Refining a helical minibinder against Cmr5

A phenylalanine on one of the target's helices is the most distinctive residue of this site, an aromatic ring with aliphatic side chains and acidic groups around it. The target is the CRISPR type III-B/RAMP module-associated protein Cmr5 from Emticicia, possibly just one domain of it. All structures here are modelled, and every outcome is a prediction from scoring those interfaces, not a measurement.

Target sequence: MRAINQLLIPANEALKNAHIVANGIVEKGVIEGHIAGFGAMVINIDLLPTVAVYMEDENRRKVIDAIARTLNSSDNRDKLFEKIMDAEGQTVSAKRLLKEKVMNASVALKMMIRTYKINKNNE

Starting binder, 86 residues: MSKKVRKLIIKALVVIIQIAAILAKKIAEKEGLTPEEQAKVNKDLISELVSEFLVEYFRRKNNGEDPEKVAKELLDKLQALLKEVA

Binder helix 1 lies against the target's phenylalanine, F81, and the surface around A52, while helix 2 runs from the target's I43 to its E88. Each trial makes replacements in the binder and is compared with the baseline, the best design so far.

Trial 1 makes R6->K, L13->F and I46->P. R6 forms salt bridges with target D78 and E82, L13 touches target L48, A52 and F81, and I46 rests on target I45 and P49. The design ranks far lower, and no reliable bound arrangement emerges. Proline inside helix 2 is a natural suspect, since it breaks backbone hydrogen bonding, but the other replacements may contribute.

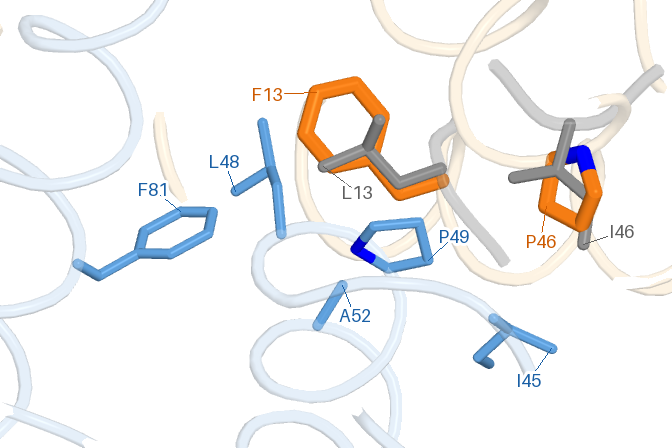
L13->F and I46->P near target I45, L48, P49, A52 and F81, with old side chains gray, new ones orange and target residues blue. These views use one predicted model apiece and draw its polar contacts as dashes; the discussion ignores those that don't recur across predictions.

Trial 2 tries F58->R, where the binder's ring leans on target M85. It ranks higher and becomes the baseline. The arginine hydrogen bonds to the backbone of M85, suggesting that this edge of the site suits a long hydrogen bond donor better than a ring.

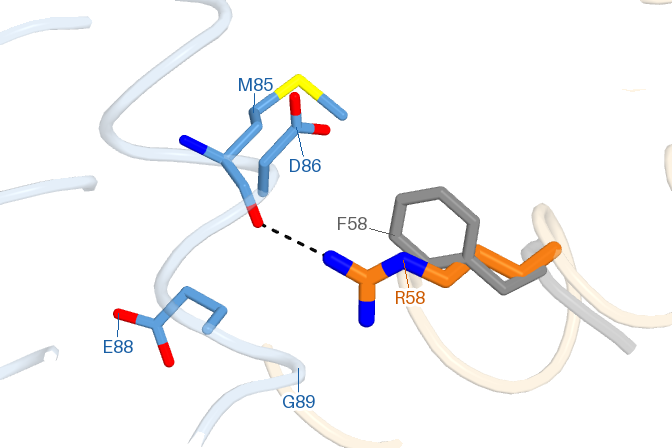
F58->R beside target M85, D86, E88 and G89.

Trial 3 combines M1->L, R6->D and I10->V. M1 touches target E82 and M85, R6 pairs with the two acids, and I10 sits among target A52, M55, E56 and F81. The result ranks far lower. D6 puts negative charge near E82, V10 no longer reaches M55, and L13 loses F81. Repulsion and poorer packing probably outweigh the gains, which include L1 meeting M55 and binder K3 pairing with E82.

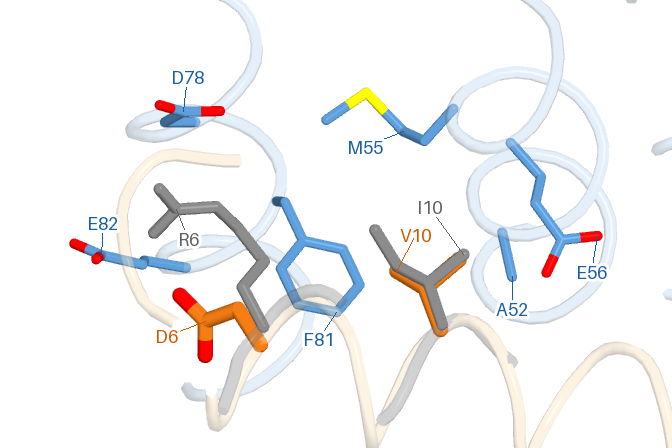
I10->V and R6->D among target A52, M55, E56, D78, F81 and E82.

Trial 4 makes R6->F alone, replacing the arginine that covers target F81 and pairs with D78 and E82. This ranks lower. The ring touches all three but cannot form salt bridges, and nothing else in the binder steps in, which likely explains the drop.

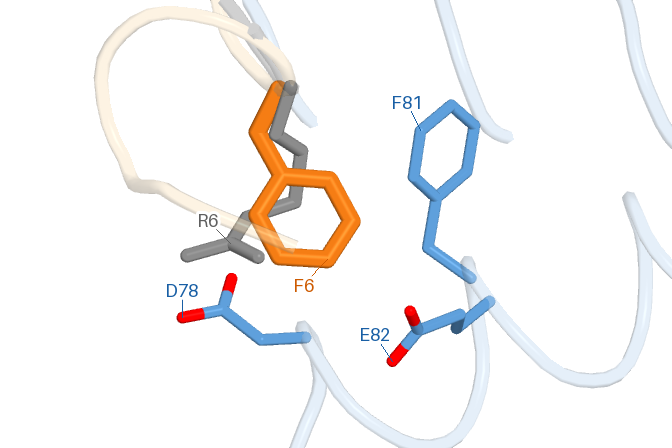
R6->F with target D78, F81 and E82.

Trial 5 brings R6->I, L13->I and V55->A. R6 serves the target's acidic pair, L13 reaches its F81, and binder V55 has no lasting contact. The ranking is about level, and the baseline stays. I6 loses the salt bridges and I13 trades F81 for P49. However, binder K3 now pairs with D78 and the M1 backbone hydrogen bonds to E82, which may compensate.

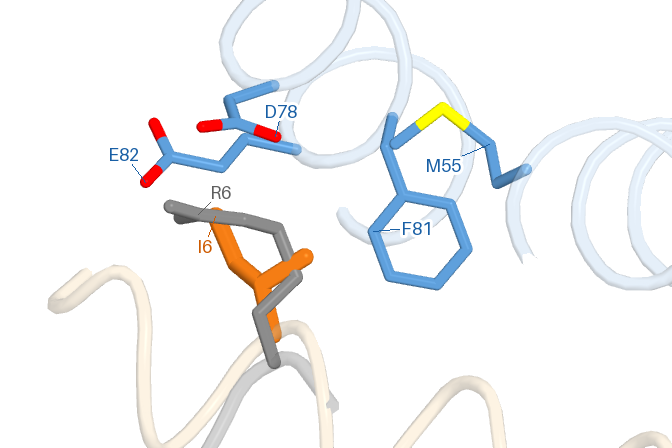
R6->I with target M55, D78, F81 and E82.

Trial 6 tests I10->Y, V50->L and R58->Y. I10 occupies the patch between target A52 and F81, V50 only grazes target L48 and P49, and R58 bonds to the target's M85 backbone. The design ranks far lower. L50 makes fuller contact, but Y10 loses A52, L13 loses F81, and Y58 touches M85 without the hydrogen bond. Tyrosine may be too bulky at position 10, though its effect is not isolated.

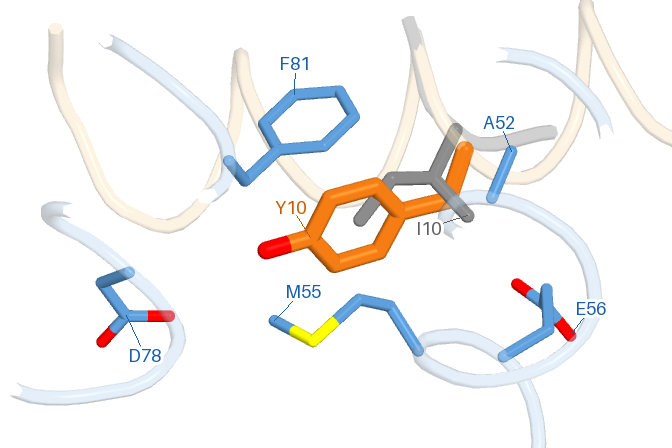
I10->Y among target A52, M55, E56, D78 and F81.

Trial 7 is R6->Q, again at the binder's partner for target D78 and E82. The ranking is essentially unchanged, so arginine stays. Q6 keeps F81 and hydrogen bonds to the D78 backbone, while K3 pairs with D78 and the M1 backbone bonds to E82. Arginine seems dispensable when other groups satisfy the acids.

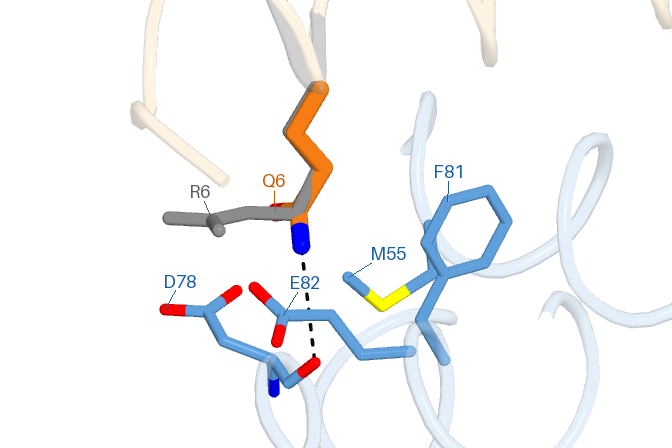
R6->Q near target M55, D78, F81 and E82.

Trial 8 makes L13->E, at the leucine nestled against target L48, A52 and F81. On its own, this ranks far lower. The glutamate keeps L48 and A52 but loses F81. Placing a carboxylate on a nonpolar surface probably strips away its water without offering a partner in return.

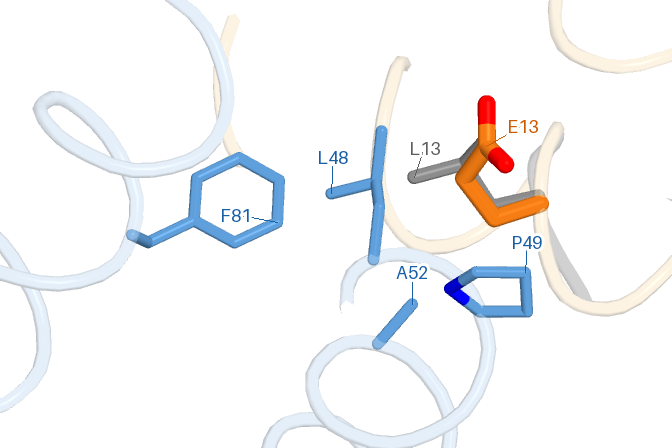
L13->E facing target L48, P49, A52 and F81.

Trial 9 joins I9->S, I10->T and R58->Q. Both isoleucines touch target F81, I9 also meets target M85, and R58 bonds to that methionine's backbone. The combination ranks far lower. Neither S9 nor T10 reaches F81, Q58 has no stable contact, and R6 loses its E82 salt bridge. Small polar residues apparently leave the ring poorly covered, although the losses cannot be separated.

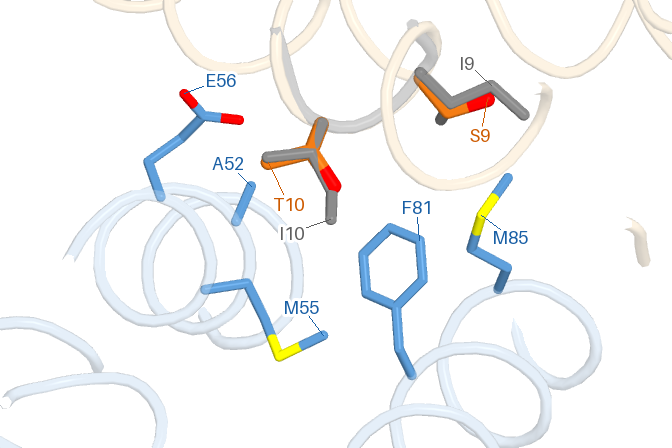
I10->T and I9->S near target A52, M55, E56, F81 and M85.

Trial 10 uses R6->Y, I10->F and K43->N. R6 and I10 flank target F81, while binder K43 bonds to the target's I43 backbone, touches its N44 and lies near its like-charged K99. This ranks far lower, with no dependable placement of the binder. Two new rings may crowd F81, but there are no contacts to check that against.

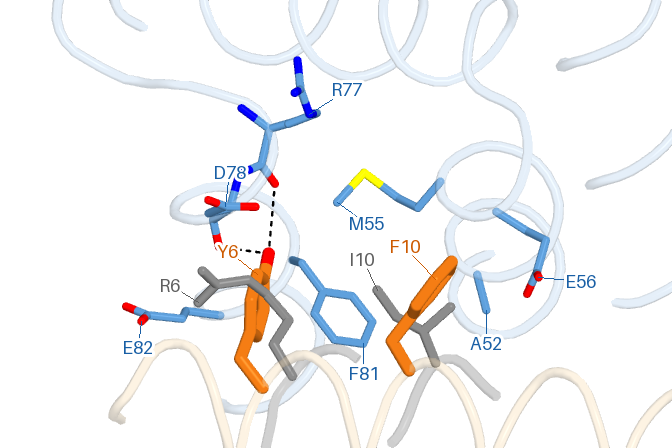
R6->Y and I10->F near target A52, M55, D78, F81 and E82.

Trial 11 takes R6->Y with I46->V and R58->L. The old residues engage the target's acidic pair, its I45 and P49, and its M85 backbone, respectively. The design ranks far lower, and the modelled complex is too uncertain to read. Giving up both arginines' polar interactions is one possible cause.

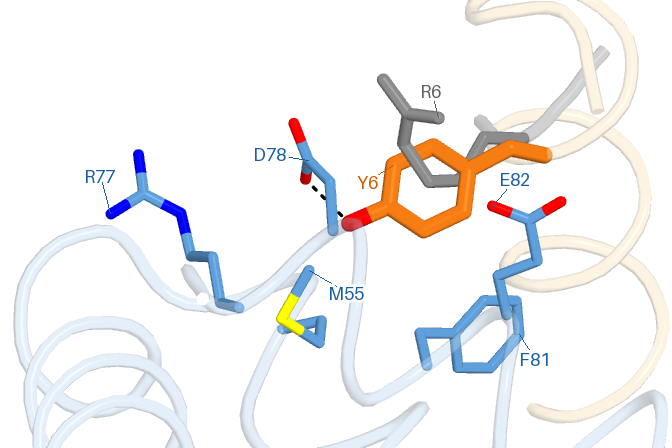
R6->Y near target M55, R77, D78, F81 and E82.

Trial 12 applies M1->D, R6->N and I46->T. M1 lies on target E82 and M85, R6 bridges the acids, and I46 covers target I45 and P49. It ranks far lower. D1 drops out of contact, N6 has a hydrogen bond to E82 in place of the salt bridges, and T46 loses I45. Weaker packing and a more negative N-terminus beside the acids could both matter.

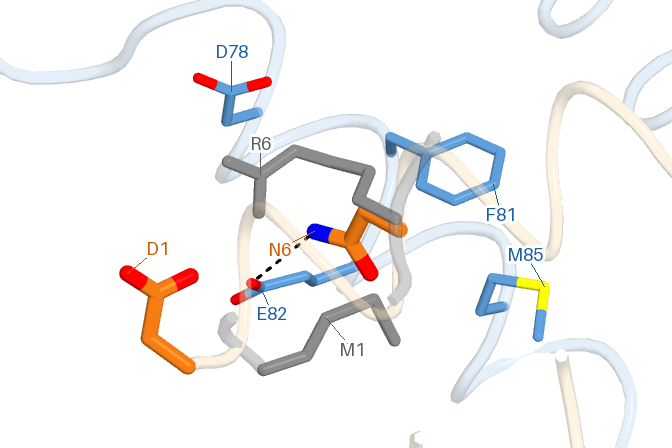
R6->N and M1->D near target D78, F81, E82 and M85.

Trial 13 introduces I17->V, E36->A and E52->Q. I17 touches target I45 and P49, and neither binder glutamate has a steady contact. The design ranks higher, and all three carry into the baseline. V17 keeps I45 and exchanges P49 for V53, while binder V14 picks up A52. Helix 1 may seat better, or shedding two negative charges may help near an acidic site.

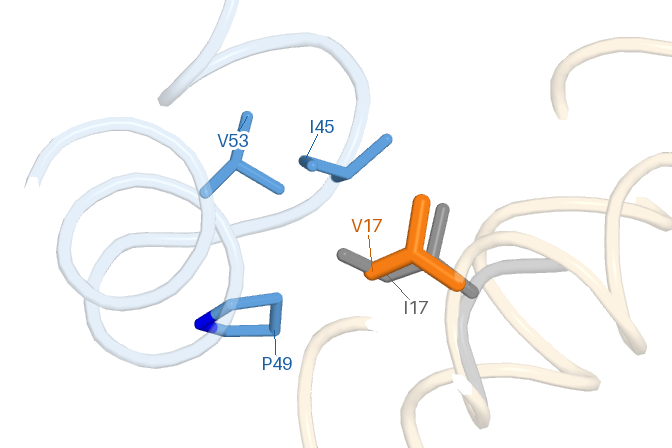
I17->V with target I45, P49 and V53.

Trial 14 makes Q38->E, I46->V and K77->E. Only I46 has regular partners, target I45 and P49. The result ranks lower. V46 keeps both and the glutamates stay off the interface, so the contacts do not explain it. The more negative overall charge is a possibility.

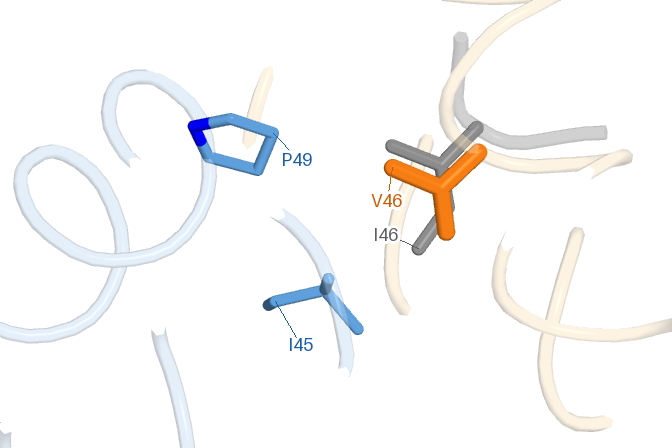
I46->V against target I45 and P49.

Trial 15 groups M1->P, R6->K and I10->A. M1 touches target E82 and M85, R6 pairs with both acids, and I10 spans target M55 and F81. This ranks far lower. P1 loses M85, K6 pairs only with E82, A10 falls short of M55, and I9 loses F81. Thinner packing around the ring is a plausible cause.

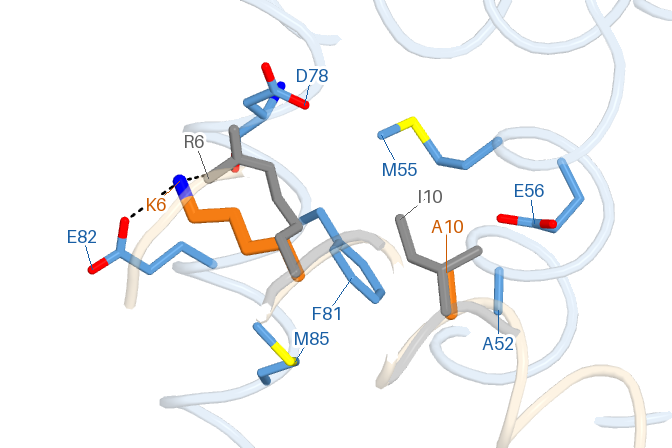
R6->K and I10->A near target A52, M55, D78, F81 and E82.

Trial 16 tries I10->Y, K43->H and R58->D. I10 sits between target A52 and F81, and K43 and R58 bond to the target backbone at I43 and M85. The design ranks far lower. Y10 gains a hydrogen bond to D78 but loses A52, as does V14. H43 shifts to I45 and D58 disengages, so both backbone bonds vanish, probably loosening helix 2.

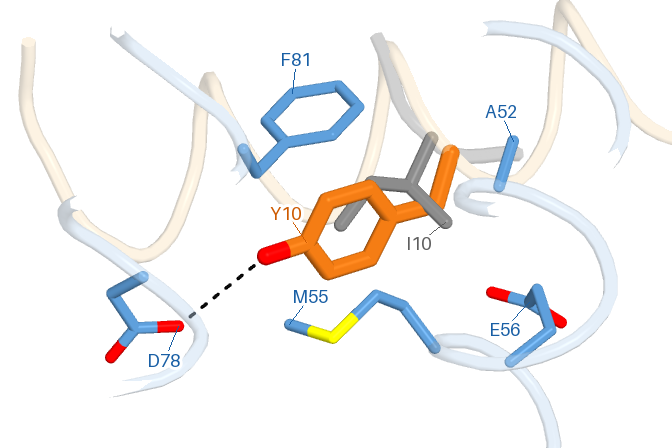
I10->Y beside target A52, M55, E56, D78 and F81.

Trial 17 combines I10->A, V17->Q and L54->F. I10 adjoins target F81, V17 touches target I45 and V53, and L54 meets target M85 and E88. It ranks far lower, and no trustworthy binding geometry is found. Removing two branched nonpolar side chains from helix 1 may be responsible, though the new ring could also interfere.

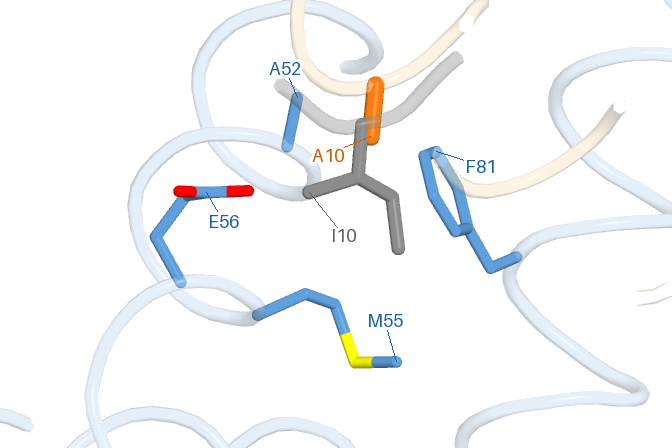
I10->A near target A52, M55, E56 and F81.

Trial 18 makes I27->T, L45->F and I46->V. Binder I27 and L45 have no persistent contacts, while I46 rests on target I45 and P49. This ranks higher and becomes the baseline. V46 keeps the same partners, and T27 and F45 stay off the target, leaving the gain unexplained by contacts. Since I46->V also appears in designs that rank lower, it cannot simply take the credit.

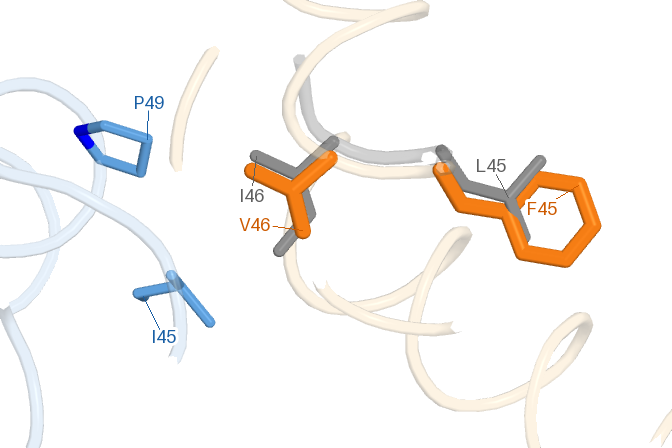
I46->V and L45->F near target I45 and P49.

Trial 19 tests V50->I, where the valine just brushes target L48 and P49. The design ranks about the same, so valine stays. I50 settles against P49, but that contact apparently adds little.

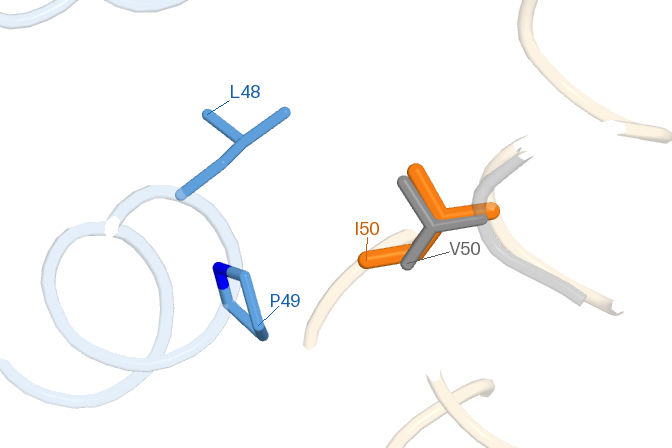
V50->I beside target L48 and P49.

The best design overall comes from trial 18 and carries I17->V, I27->T, E36->A, L45->F, I46->V, E52->Q and F58->R. It ranks far higher than the start and has a confidently predicted interface.

Final binder: MSKKVRKLIIKALVVIVQIAAILAKKTAEKEGLTPAEQAKVNKDFVSELVSQFLVEYRRRKNNGEDPEKVAKELLDKLQALLKEVA

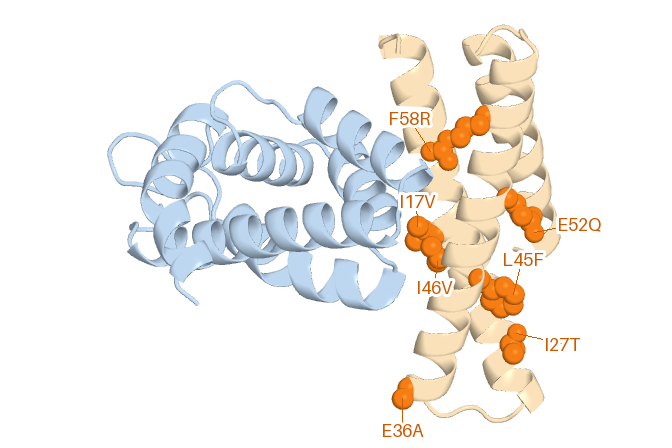
The final complex, with the target pale blue, the binder pale orange and side chains that differ from the start as orange spheres.

For this target, the predictions favor medium aliphatic side chains at binder positions 9, 10 and 13, covering target F81 and the nearby L48, A52, M55 and M85. They disfavor glutamate at 13. Every design that changes I10, whether to something smaller or to a ring, ranks far lower, although always with other replacements present. Valines at binder 14, 17 and 46 extend the nonpolar face over target I45, P49 and V53, and binder L54 covers target M85 and E88.

At the edges, the predictions favor polar partners. Target D78 and E82 suit arginine at binder 6, though glutamine holds level when the N-terminus helps engage them. Binder K43 and R58 supply long donors to the target backbone at I43 and M85, with R58 the only gain shown by a single replacement. The things to avoid appear to be rings at 6 and 10, proline within helix 2, and added negative charge, especially near the target's acidic pair.